# Reading an acidic, greasy surface: a two-helix binder on a CbrC family protein

How does a small protein hold a surface that is acidic and greasy at once? Our target, a CbrC family protein from Actinomycetota, poses that problem. Its site scatters glutamates and aspartates among methionine, leucine, valine and tryptophan. Acids call for positive partners; greasy patches call for nonpolar ones. Everything here, structures and binding effects alike, is plausible computation, not measurement.

The target chain reads: MSPGETTGRGNARSRRELPTFRYHPDPAANGAFEQMDGRCLVCGENPGWLYVLGAYGPRNLRDEVCPWCIADGSAASTHEVRFTEIVDAPDAIPEAVIRELEERTPGFSGWQQERWLFHCDDAAAFVGPAGWEDLEDHPDALGALRVQIAGWGMDADETEMLVGSLDVDGSATAYLFRCLHCGTHLAYADLE

The starting minibinder, rich in arginine, reads: RRFRRIRFRYYLFQYRLLERRLGAYRRRYRRTGDPRRRRYLRHRVRYQRDRTRRFYERYILRR

Predicted complex (target, then binder):
């Protein structure tokens, strides 16, 4: 299928291009959206994609909303939910950025509650979960991870041991971000 | 034995983080006048408080 084109619309509406999400550019690859048959609670359509992670609020919305109703904010406003929660953003971050993250950006899954990273007075874009193999070519992200892990009270040997053990499928995982303005890579880690 | 020490230090850090987040939700709840947002934040305060307590009991207190 050619990029940007759809051919016909059968019983399922899976042929629409996914919306663009500034702060989460590839949410399908990261497992936030899955192709499946089902109606969106917000628009009533069966567009062929649903959000498979939960939302924070009175209704979880797992498998009940489509990417387009996340992108335009209608899912968050209709059901009074947020797809990410930002509790400790730097003061310089505009409120509109926080609203976009919370209301119009698909979340991601981790061992602990997600934490969004910021750089250059903006939110960074979430690239994906990362292990050592994904991080070894990003010394800026590795530097940030070492600072974070040392802040848990680890000595240098313990810090390097933990960094080297990071694995997308393991009990210690990193979450990789990229600044939209300067290209700096950022990361944090969590443990099961 | 190194991993056990590392995990416990991480759990202590995580517990302190959960306490800070609970405080942030409580402050937002106290400041918010909008009824729909207060309702949302009440649920979040309750959830975060219960999560913080369970985390402490499971990972901190048992030590």
């Amino acid at each position: 299928m050619s990029p940007g084109e759809t051919t016909g619309r059968g019983n399922a509406r899976s042929r629409r291009e996914l919306p663009t999400f500034r702060y989460h550019p590839d949410p399908a690859a990261n497992g936030a959206f899955e192709q499946m048959d089902g109606r969106c609670l917000v628009c009533g359509e069966n567009p062929g994609w649903l959000y498979v992670l939960g939302a924070y609020g009175p209704r979880n919305l797992r498998d009940e909303v489509c990417p387009w109703c996340i992108a335009d904010g209608s899912a968050a406003s209709t059901h009074e939910v947020r797809f990410t929660e930002i509790v400790d953003a730097p003061d310089a971050i505009p409120e509109a950025v926080i609203r976009e993250l919370e209301e119009r950006t698909p979340g991601f899954s981790g061992w602990q509650q997600e934490r969004w990273l910021f750089h250059c007075d903006d939110a960074a874009a979430f690239v994906g979960p990362a292990g050592w193999e994904d991080l070894e070519d990003h010394p800026d992200a590795l530097g940030a991870l070492r600072v974070q892990i040392a802040g848990w009270g680890m000595d240098a040997d313990e810090t390097e041991m933990l960094v080297g053990s990071l694995d997308v499928d393991g009990s210690a995982t990193a979450y990789l971000f990229r600044c939209l303005h300067c290209g700096t890579h950022l990361a944090y880690a969590d443990l099961e | 034995r190194r991993f056990r020490r590392i995990r416990f230090r991480y759990y202590l850090f995580q517990y302190r983080l959960l306490e800070r987040r609970l405080g942030a939700y409580r402050r937002r709840y106290r400041r918010t006048g909008d009824p729909r947002r207060r309702r949302y934040l009440r649920h979040r305060v309750r959830y975060q408080r219960d999560r913080t307590r369970r985390f402490y009991e499971r990972y901190i207190l048992r030590r």

Two binder helices do the work. Helix 1 runs past the target's Met161, Glu158, Trp152 and Val87; helix 2 covers Glu80, Glu85 and Gln112. Each mutant below is compared with the working design of that moment.

## Mutant 1: p.Arg2Phe

Binder residue 2, early in helix 1, rests on the target's Met161. The substitution trades a charged side chain for an aromatic one.

p.Arg2Phe, when placed in the working design, is predicted to leave binding to the target about where it was. The working design stays as it is. Phe2 touches Glu158 as well as Met161, but binder Ile6 loses Glu158 and Arg7 loses Leu191. Perhaps the gain and losses cancel.

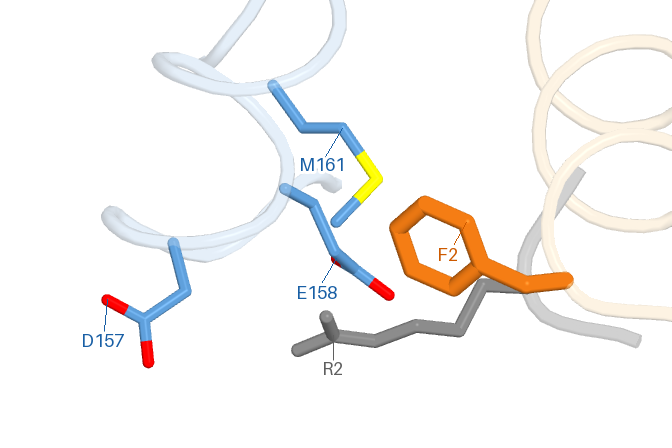
Close-up of p.Arg2Phe, old side chain gray, new one orange, with the target's Asp157, Glu158 and Met161 in blue. Each close-up shows one of several predicted models, with close polar atoms joined by dashes; the description keeps to bonds found in a majority of the models.

## Mutant 2: p.Tyr40Trp

In helix 2, binder Tyr40 sits against the target's Gly57 and Arg82 and hydrogen-bonds to Glu85. Tryptophan is larger, and still aromatic.

If I had to sum up p.Tyr40Trp in a word, the prediction would be "neutral", and we don't keep it. Trp40 holds on to Arg82 but gives up Gly57 and the Glu85 bond. Retained aromatic contact may offset the lost polar one.

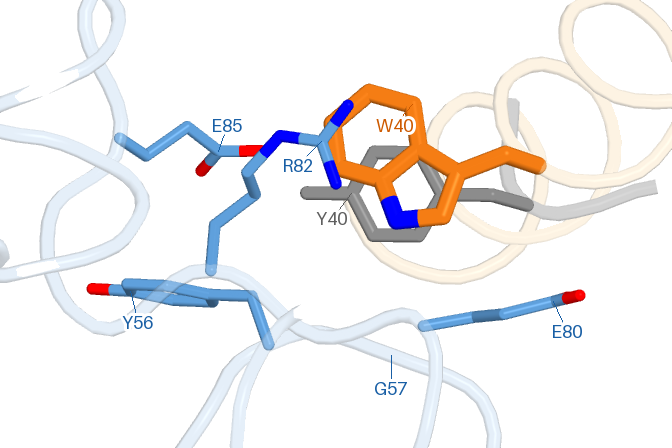
Close-up of p.Tyr40Trp beside the target's Tyr56, Gly57, Glu80, Arg82 and Glu85.

## Mutant 3: p.Arg44Lys

Binder Arg44, also in helix 2, lies along the target's Tyr56 and Glu85 and forms a salt bridge with Glu85.

Binding is evaluated for p.Arg44Lys, which by prediction neither helps nor hurts noticeably. Arginine stays. Lys44 keeps the salt bridge, while binder Tyr47 picks up Tyr56 and Arg36 loses Glu80. The likely reason is simple: the positive charge facing Glu85 survives.

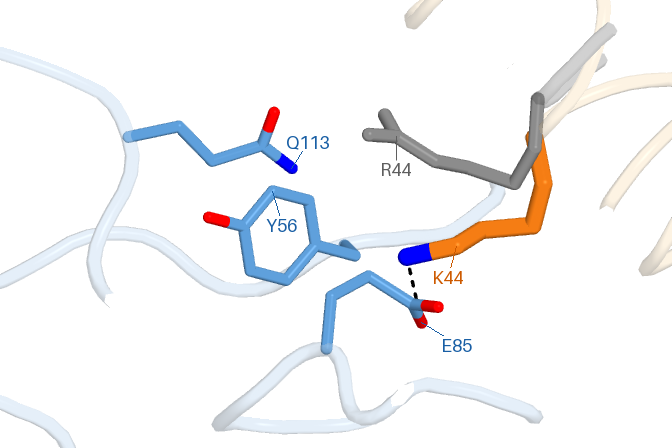
Close-up of p.Arg44Lys with the target's Tyr56, Glu85 and Gln113.

## Mutant 4: p.Phe3Trp

Back to helix 1, where binder Phe3 touches the target's Met161.

p.Phe3Trp is predicted to strengthen binding to the target, a plain improvement, so Trp3 enters the working design. It reaches Met161, Leu162 and Ser165. Elsewhere, binder Arg20 gains a salt bridge with Asp88 and Arg7 loses Leu191. Tryptophan's larger aromatic surface probably covers more of this nonpolar patch.

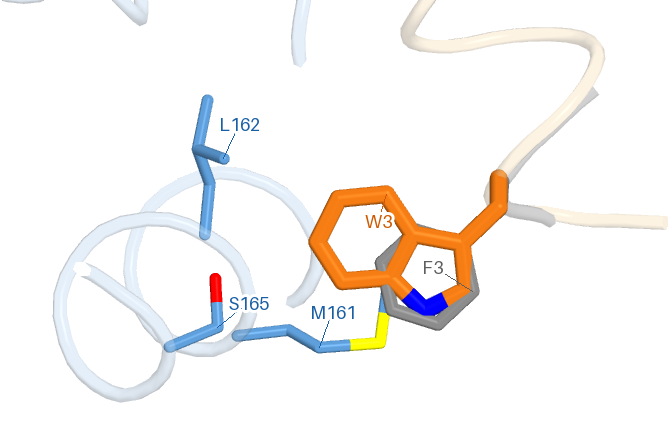
Close-up of p.Phe3Trp with the target's Met161, Leu162 and Ser165.

## Mutant 5: p.Arg51Tyr

Binder Arg51, in helix 2, now only grazes the target's Gln112 and Gln113. The substitution removes its charge and adds an aromatic ring.

p.Arg51Tyr, when placed in the working design, shifts predicted binding favorably, and by a large margin. Tyr51 is carried forward. Yet in the model it merely brushes Gln112. Binder Arg28 gains a salt bridge with Glu102, while Arg9 loses its links to Gly153 and Glu158, and Arg20 loses Asp88. These contacts don't explain so large a gain.

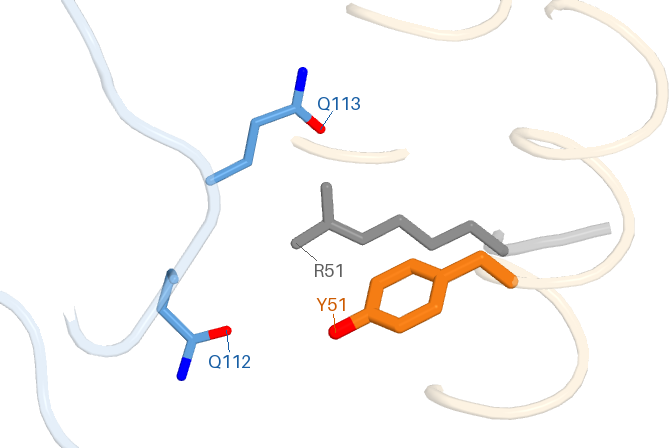
Close-up of p.Arg51Tyr with the target's Gln112 and Gln113.

## Mutant 6: p.Arg28Lys

Near the end of helix 1, binder Arg28 hydrogen-bonds to the target's Ile86 backbone, rests on Val87 and pairs with Glu102.

Summed up in a word, p.Arg28Lys is expected to be "neutral", and arginine remains. Lys28 keeps the backbone bond and the salt bridge but drops Val87; binder Arg7 and Arg9 gain backbone bonds to Glu192 and Gly153. Conserved charge seems to be enough here.

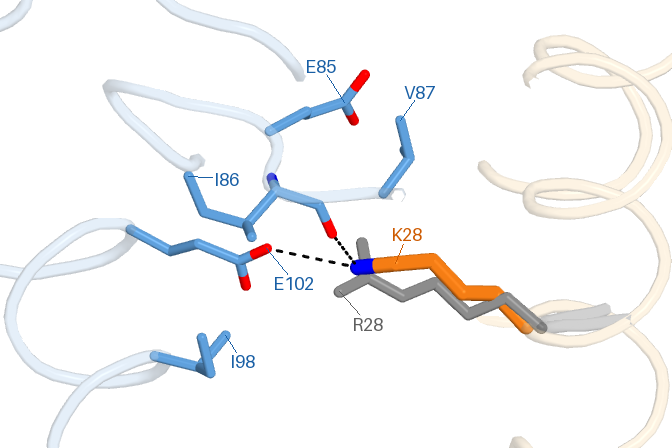
Close-up of p.Arg28Lys with the target's Glu85, Ile86, Val87, Ile98 and Glu102.

## Mutant 7: p.Arg2Leu + p.Tyr10Lys + p.Phe13His + p.Arg28Ile

Four substitutions in helix 1. Binder Arg2 touches the target's Met161; Tyr10 lies over Trp152, Asp190 and Leu191, with hydrogen bonds to the last two; Phe13 rests on Trp152; Arg28 holds Ile86, Val87 and Glu102.

Binding is evaluated for the set, which is predicted to hurt it badly. We set it aside. Lys10 pairs with Asp190, and His13 still meets Trp152, but Ile28 has no lasting contact. An uncharged residue 28 cannot pair with Glu102, which may contribute; the set doesn't isolate it.

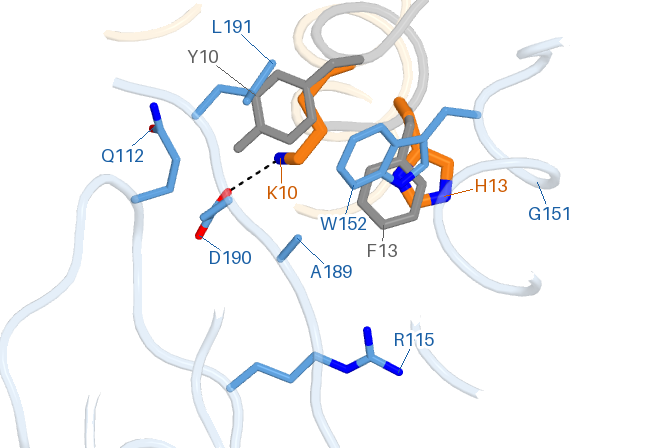
Close-up of p.Tyr10Lys and p.Phe13His with the target's Gln112, Arg115, Gly151, Trp152, Ala189, Asp190 and Leu191.

## Mutant 8: p.Arg5Lys + p.Arg9Pro + p.Tyr11Arg + p.Arg21Tyr

In the working design, binder Arg5 pairs with the target's Glu158, Arg9 rests on Gly153 and Met154, and Tyr11 bonds to the Glu192 backbone. Arg21 contacts Val87 and hydrogen-bonds to Gln113 and the Glu114 backbone.

Together, the four are predicted to weaken binding to the target, and none is kept. Lys5 finds no steady partner, Pro9 moves to Trp152, Arg11 only skims Glu192, and Trp3 loses Met161. Tyr21 keeps Val87 and Gln113 without the hydrogen bonds, so lost polar contacts are one plausible cause.

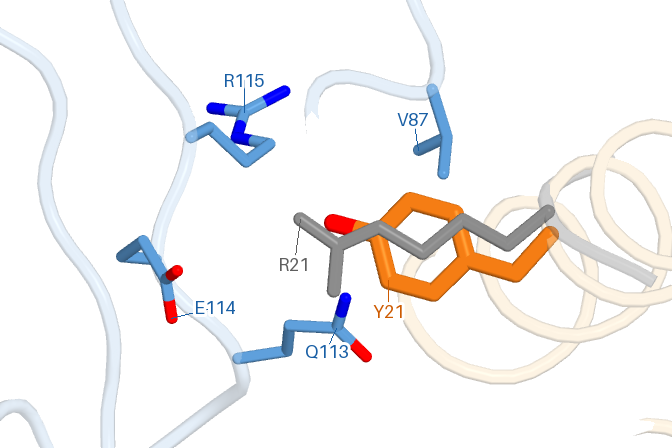
Close-up of p.Arg21Tyr with the target's Val87, Gln113, Glu114 and Arg115.

## Mutant 9: p.Arg37His

Here is a puzzle. Binder Arg37, in helix 2, sits near the target's Arg82, positive beside positive. Histidine should ease that.

p.Arg37His, when placed in the working design, shifts predicted binding unfavorably, and strongly. Arg37 stays. His37 does hydrogen-bond to Arg82, but binder Arg36 loses Glu80 and ends up near Arg82, and Gln14 loses Gln112. Losing Arg36's contacts with Glu80 was harmless in the Arg44 mutant, so the contacts leave this result unexplained.

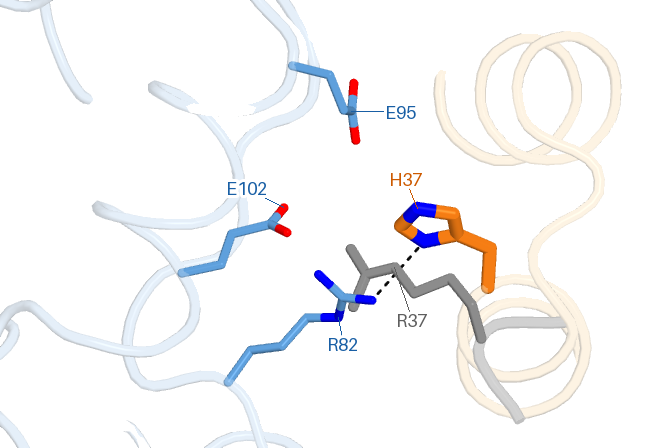
Close-up of p.Arg37His, the old binder laid onto the new pose, with the target's Arg82, Glu95 and Glu102.

## Mutant 10: p.Arg5Gly + p.Arg21Phe + p.Arg28Ile + p.Tyr40Leu

Binder Arg5, Arg21 and Arg28 hold the target contacts already described. Tyr40 now touches Tyr56, Gly57 and Glu85, and hydrogen-bonds to Glu85.

If I had to sum up this set in a word, the prediction would be "worse", and the working design stands. Gly5 and Ile28 hold nothing steadily. Phe21 covers Val87, Gln113 and Arg115; Leu40 shifts to Pro58 and Glu80. The new nonpolar contacts probably don't repay the lost charge pairs and hydrogen bonds.

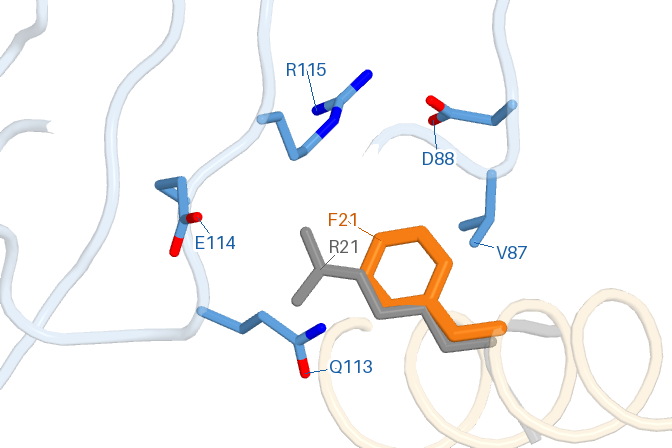
Close-up of p.Arg21Phe with the target's Val87, Asp88, Gln113, Glu114 and Arg115.

## Mutant 11: p.Arg7Phe + p.Phe13Val + p.Tyr25Leu + p.Gln48Ser

Binder Arg7 skims the target's Ser171 and Leu191, Phe13 rests on Trp152, Tyr25 contacts Val87 and Glu85 with a hydrogen bond to Glu85, and Gln48 grazes Gln113.

Binding is evaluated for the set, which is predicted neither to help nor to hurt appreciably. Nothing is carried forward. Phe7 settles on Leu191, Val13 stays on Trp152, and Leu25 keeps Val87 and Glu85 without the hydrogen bond; Ser48 lets go. Preserved nonpolar contact may balance the polar losses.

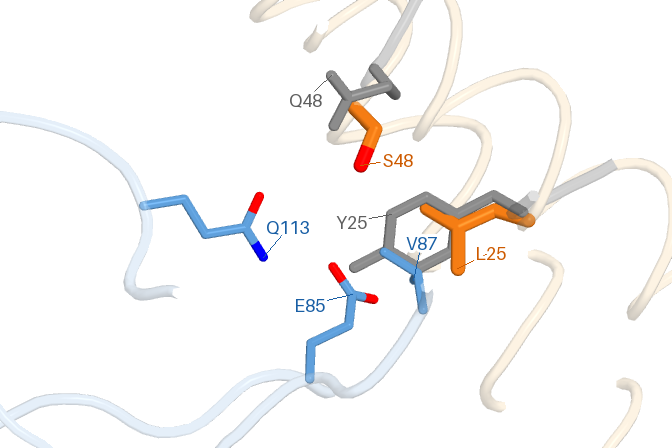
Close-up of p.Tyr25Leu and p.Gln48Ser with the target's Glu85, Val87 and Gln113.

## Mutant 12: p.Ile6Met

Binder Ile6, in helix 1, nestles against the target's Met154, Glu158 and Met161.

p.Ile6Met is predicted to leave binding to the target essentially unchanged, and isoleucine stays for now. Met6 adds Leu162 to its neighbors. Binder Arg9 takes over Glu158 from Arg5, while Arg28 loses Glu102. The extra nonpolar contact may be offset by that lost salt bridge.

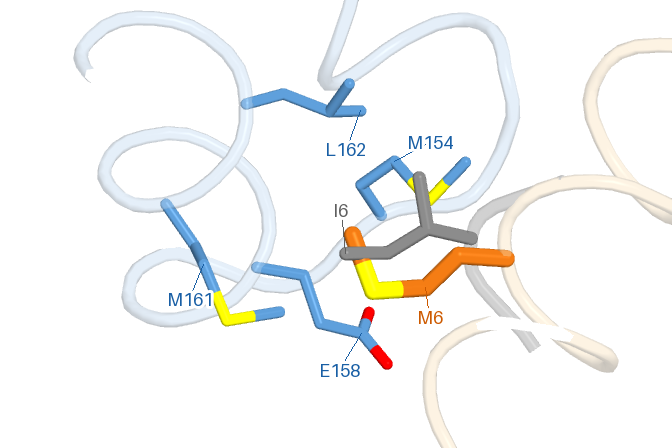
Close-up of p.Ile6Met with the target's Met154, Glu158, Met161 and Leu162.

## Mutant 13: p.Gln14Glu + p.Arg21Val + p.Arg37Val + p.Arg44Leu

Binder Gln14 rests on the target's Gln112, Arg21 holds Val87, Gln113 and Glu114, Arg37 sits near Arg82, and Arg44 bonds to Glu85 and Gln113.

This set, when placed in the working design, shifts predicted binding unfavorably by a large margin, and it is dropped. The model offers no trustworthy arrangement, so there are no new contacts to read. One inference: a less positive binder suits this acidic site poorly.

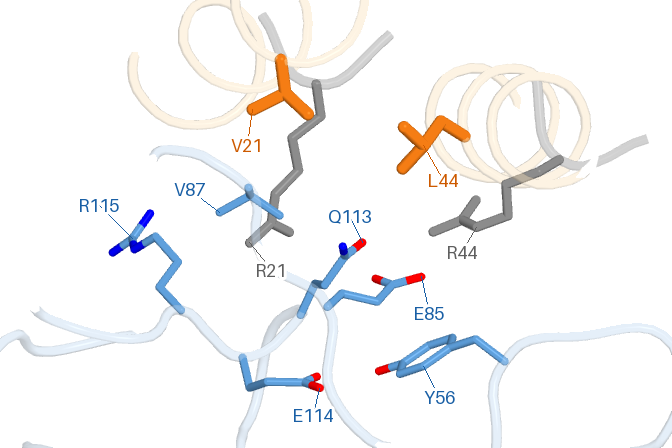
Close-up of p.Arg21Val and p.Arg44Leu with the target's Tyr56, Glu85, Val87, Gln113, Glu114 and Arg115.

## Mutant 14: p.Arg5His + p.Phe13Ser + p.Tyr25Lys + p.Arg28Tyr

Binder Arg5 pairs with the target's Glu158, Phe13 meets Trp152, Tyr25 touches Glu85 and Val87, and Arg28 holds Ile86, Val87 and Glu102.

In a word, the prediction is "worse", and much so; we return to the working design. Lys25 gains a salt bridge with Glu85 but leaves Val87. His5 holds nothing steadily, Tyr28 just grazes Val87, and Ser13 still meets Trp152. A charged side chain is probably a poor substitute beside nonpolar Val87.

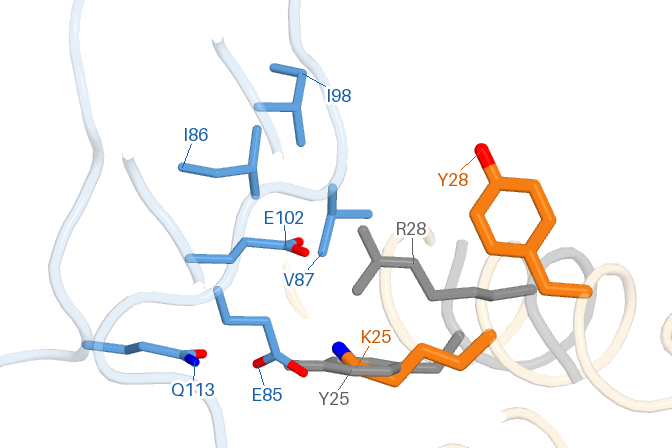
Close-up of p.Tyr25Lys and p.Arg28Tyr with the target's Glu85, Ile86, Val87, Ile98, Glu102 and Gln113.

## Mutant 15: p.Ile6Met + p.Arg7Ala + p.Tyr11Phe + p.Tyr25Phe

Ile6Met returns in company. Binder Ile6 touches the target's Met154, Glu158 and Met161; Arg7 skims Ser171 and Leu191; Tyr11 bonds to the Glu192 backbone; Tyr25 contacts Glu85 and Val87.

Binding is evaluated for the set, which is predicted to help, plainly. All four substitutions join the working design. Met6 again reaches Leu162, Phe11 covers Leu191 and Glu192, and Phe25 keeps Val87 and Glu85. Ala7 barely meets Leu191. Added nonpolar contact is a likely contributor, though the credit can't be divided; Ile6Met alone made no clear difference.

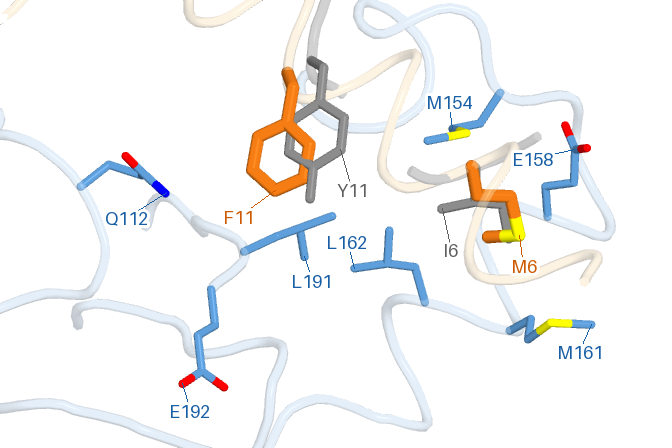
Close-up of p.Ile6Met and p.Tyr11Phe with the target's Gln112, Met154, Glu158, Met161, Leu162, Leu191 and Glu192.

## Mutant 16: p.Phe11Trp + p.Arg21Phe + p.Phe25Leu + p.Tyr51Leu

Binder Phe11 covers the target's Leu191 and Glu192, Phe25 rests on Val87 and Glu85, and Arg21 keeps its bonds to Gln113 and Glu114. Tyr51 now lies on Gln113 and bonds to its backbone.

The set is predicted to weaken binding to the target, and it is not kept. Trp11 and Leu25 make only glancing contact, Phe21 spreads over Val87, Asp88, Gln113 and Arg115, and Leu51 keeps Gln113 without the bond. Lost polar bonds at 21 and 51 may matter, but the set can't separate them.

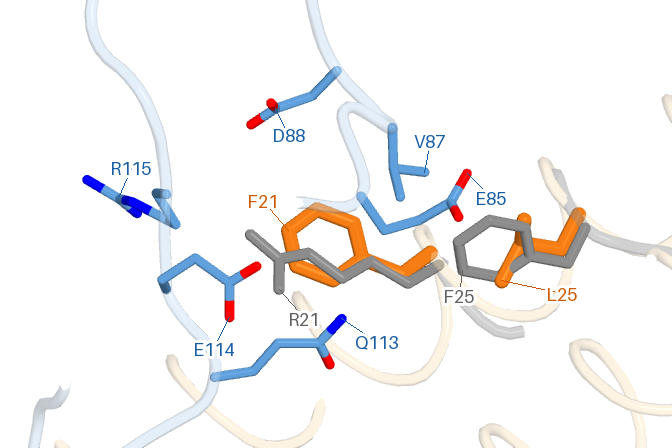
Close-up of p.Arg21Phe and p.Phe25Leu with the target's Glu85, Val87, Asp88, Gln113, Glu114 and Arg115.

## The design we end with

The best design overall is the one carrying Trp3, Met6, Ala7, Phe11, Phe25 and Tyr51, predicted to bind far better than the start.

Its sequence reads: RRWRRMAFRYFLFQYRLLERRLGAFRRRYRRTGDPRRRRYLRHRVRYQRDYTRRFYERYILRR

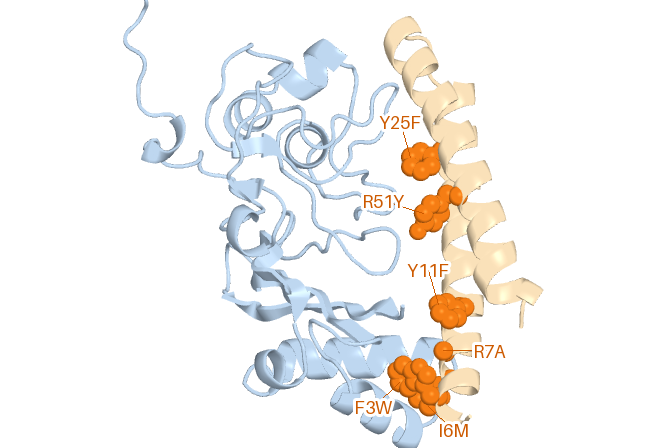
The whole final complex, target pale blue and binder pale orange, with side chains that differ from the start shown as orange spheres.

## What this target wants from a binder

The predictions favor a nonpolar face on helix 1. Trp3 and Met6 cover the target's Leu162 and its neighbors, Phe11 covers Leu191, and Tyr10 and Phe13 meet Trp152. At position 3, large and aromatic is the clearest lesson, because that substitution was tried alone. Position 25 appears to want a nonpolar side chain against Val87; lysine there appears only in a losing set.

Around that face, keep positive charge where the acids are. Arg9 meets Glu158, Arg36 and Arg39 meet Glu80, and Arg44 meets Glu85. Lysine is tolerated at 44 and 28, while uncharged replacements at either occur only in losing sets. Arg21 also looks worth keeping for its bonds to Gln113 and Glu114, since every set that replaces it loses.

On helix 2, Tyr51 brings the largest predicted gain from a single substitution, and Arg37 should stay, although the contacts explain neither. Above all, avoid stripping several arginines at once, and don't assume that a new contact pays for the ones it displaces.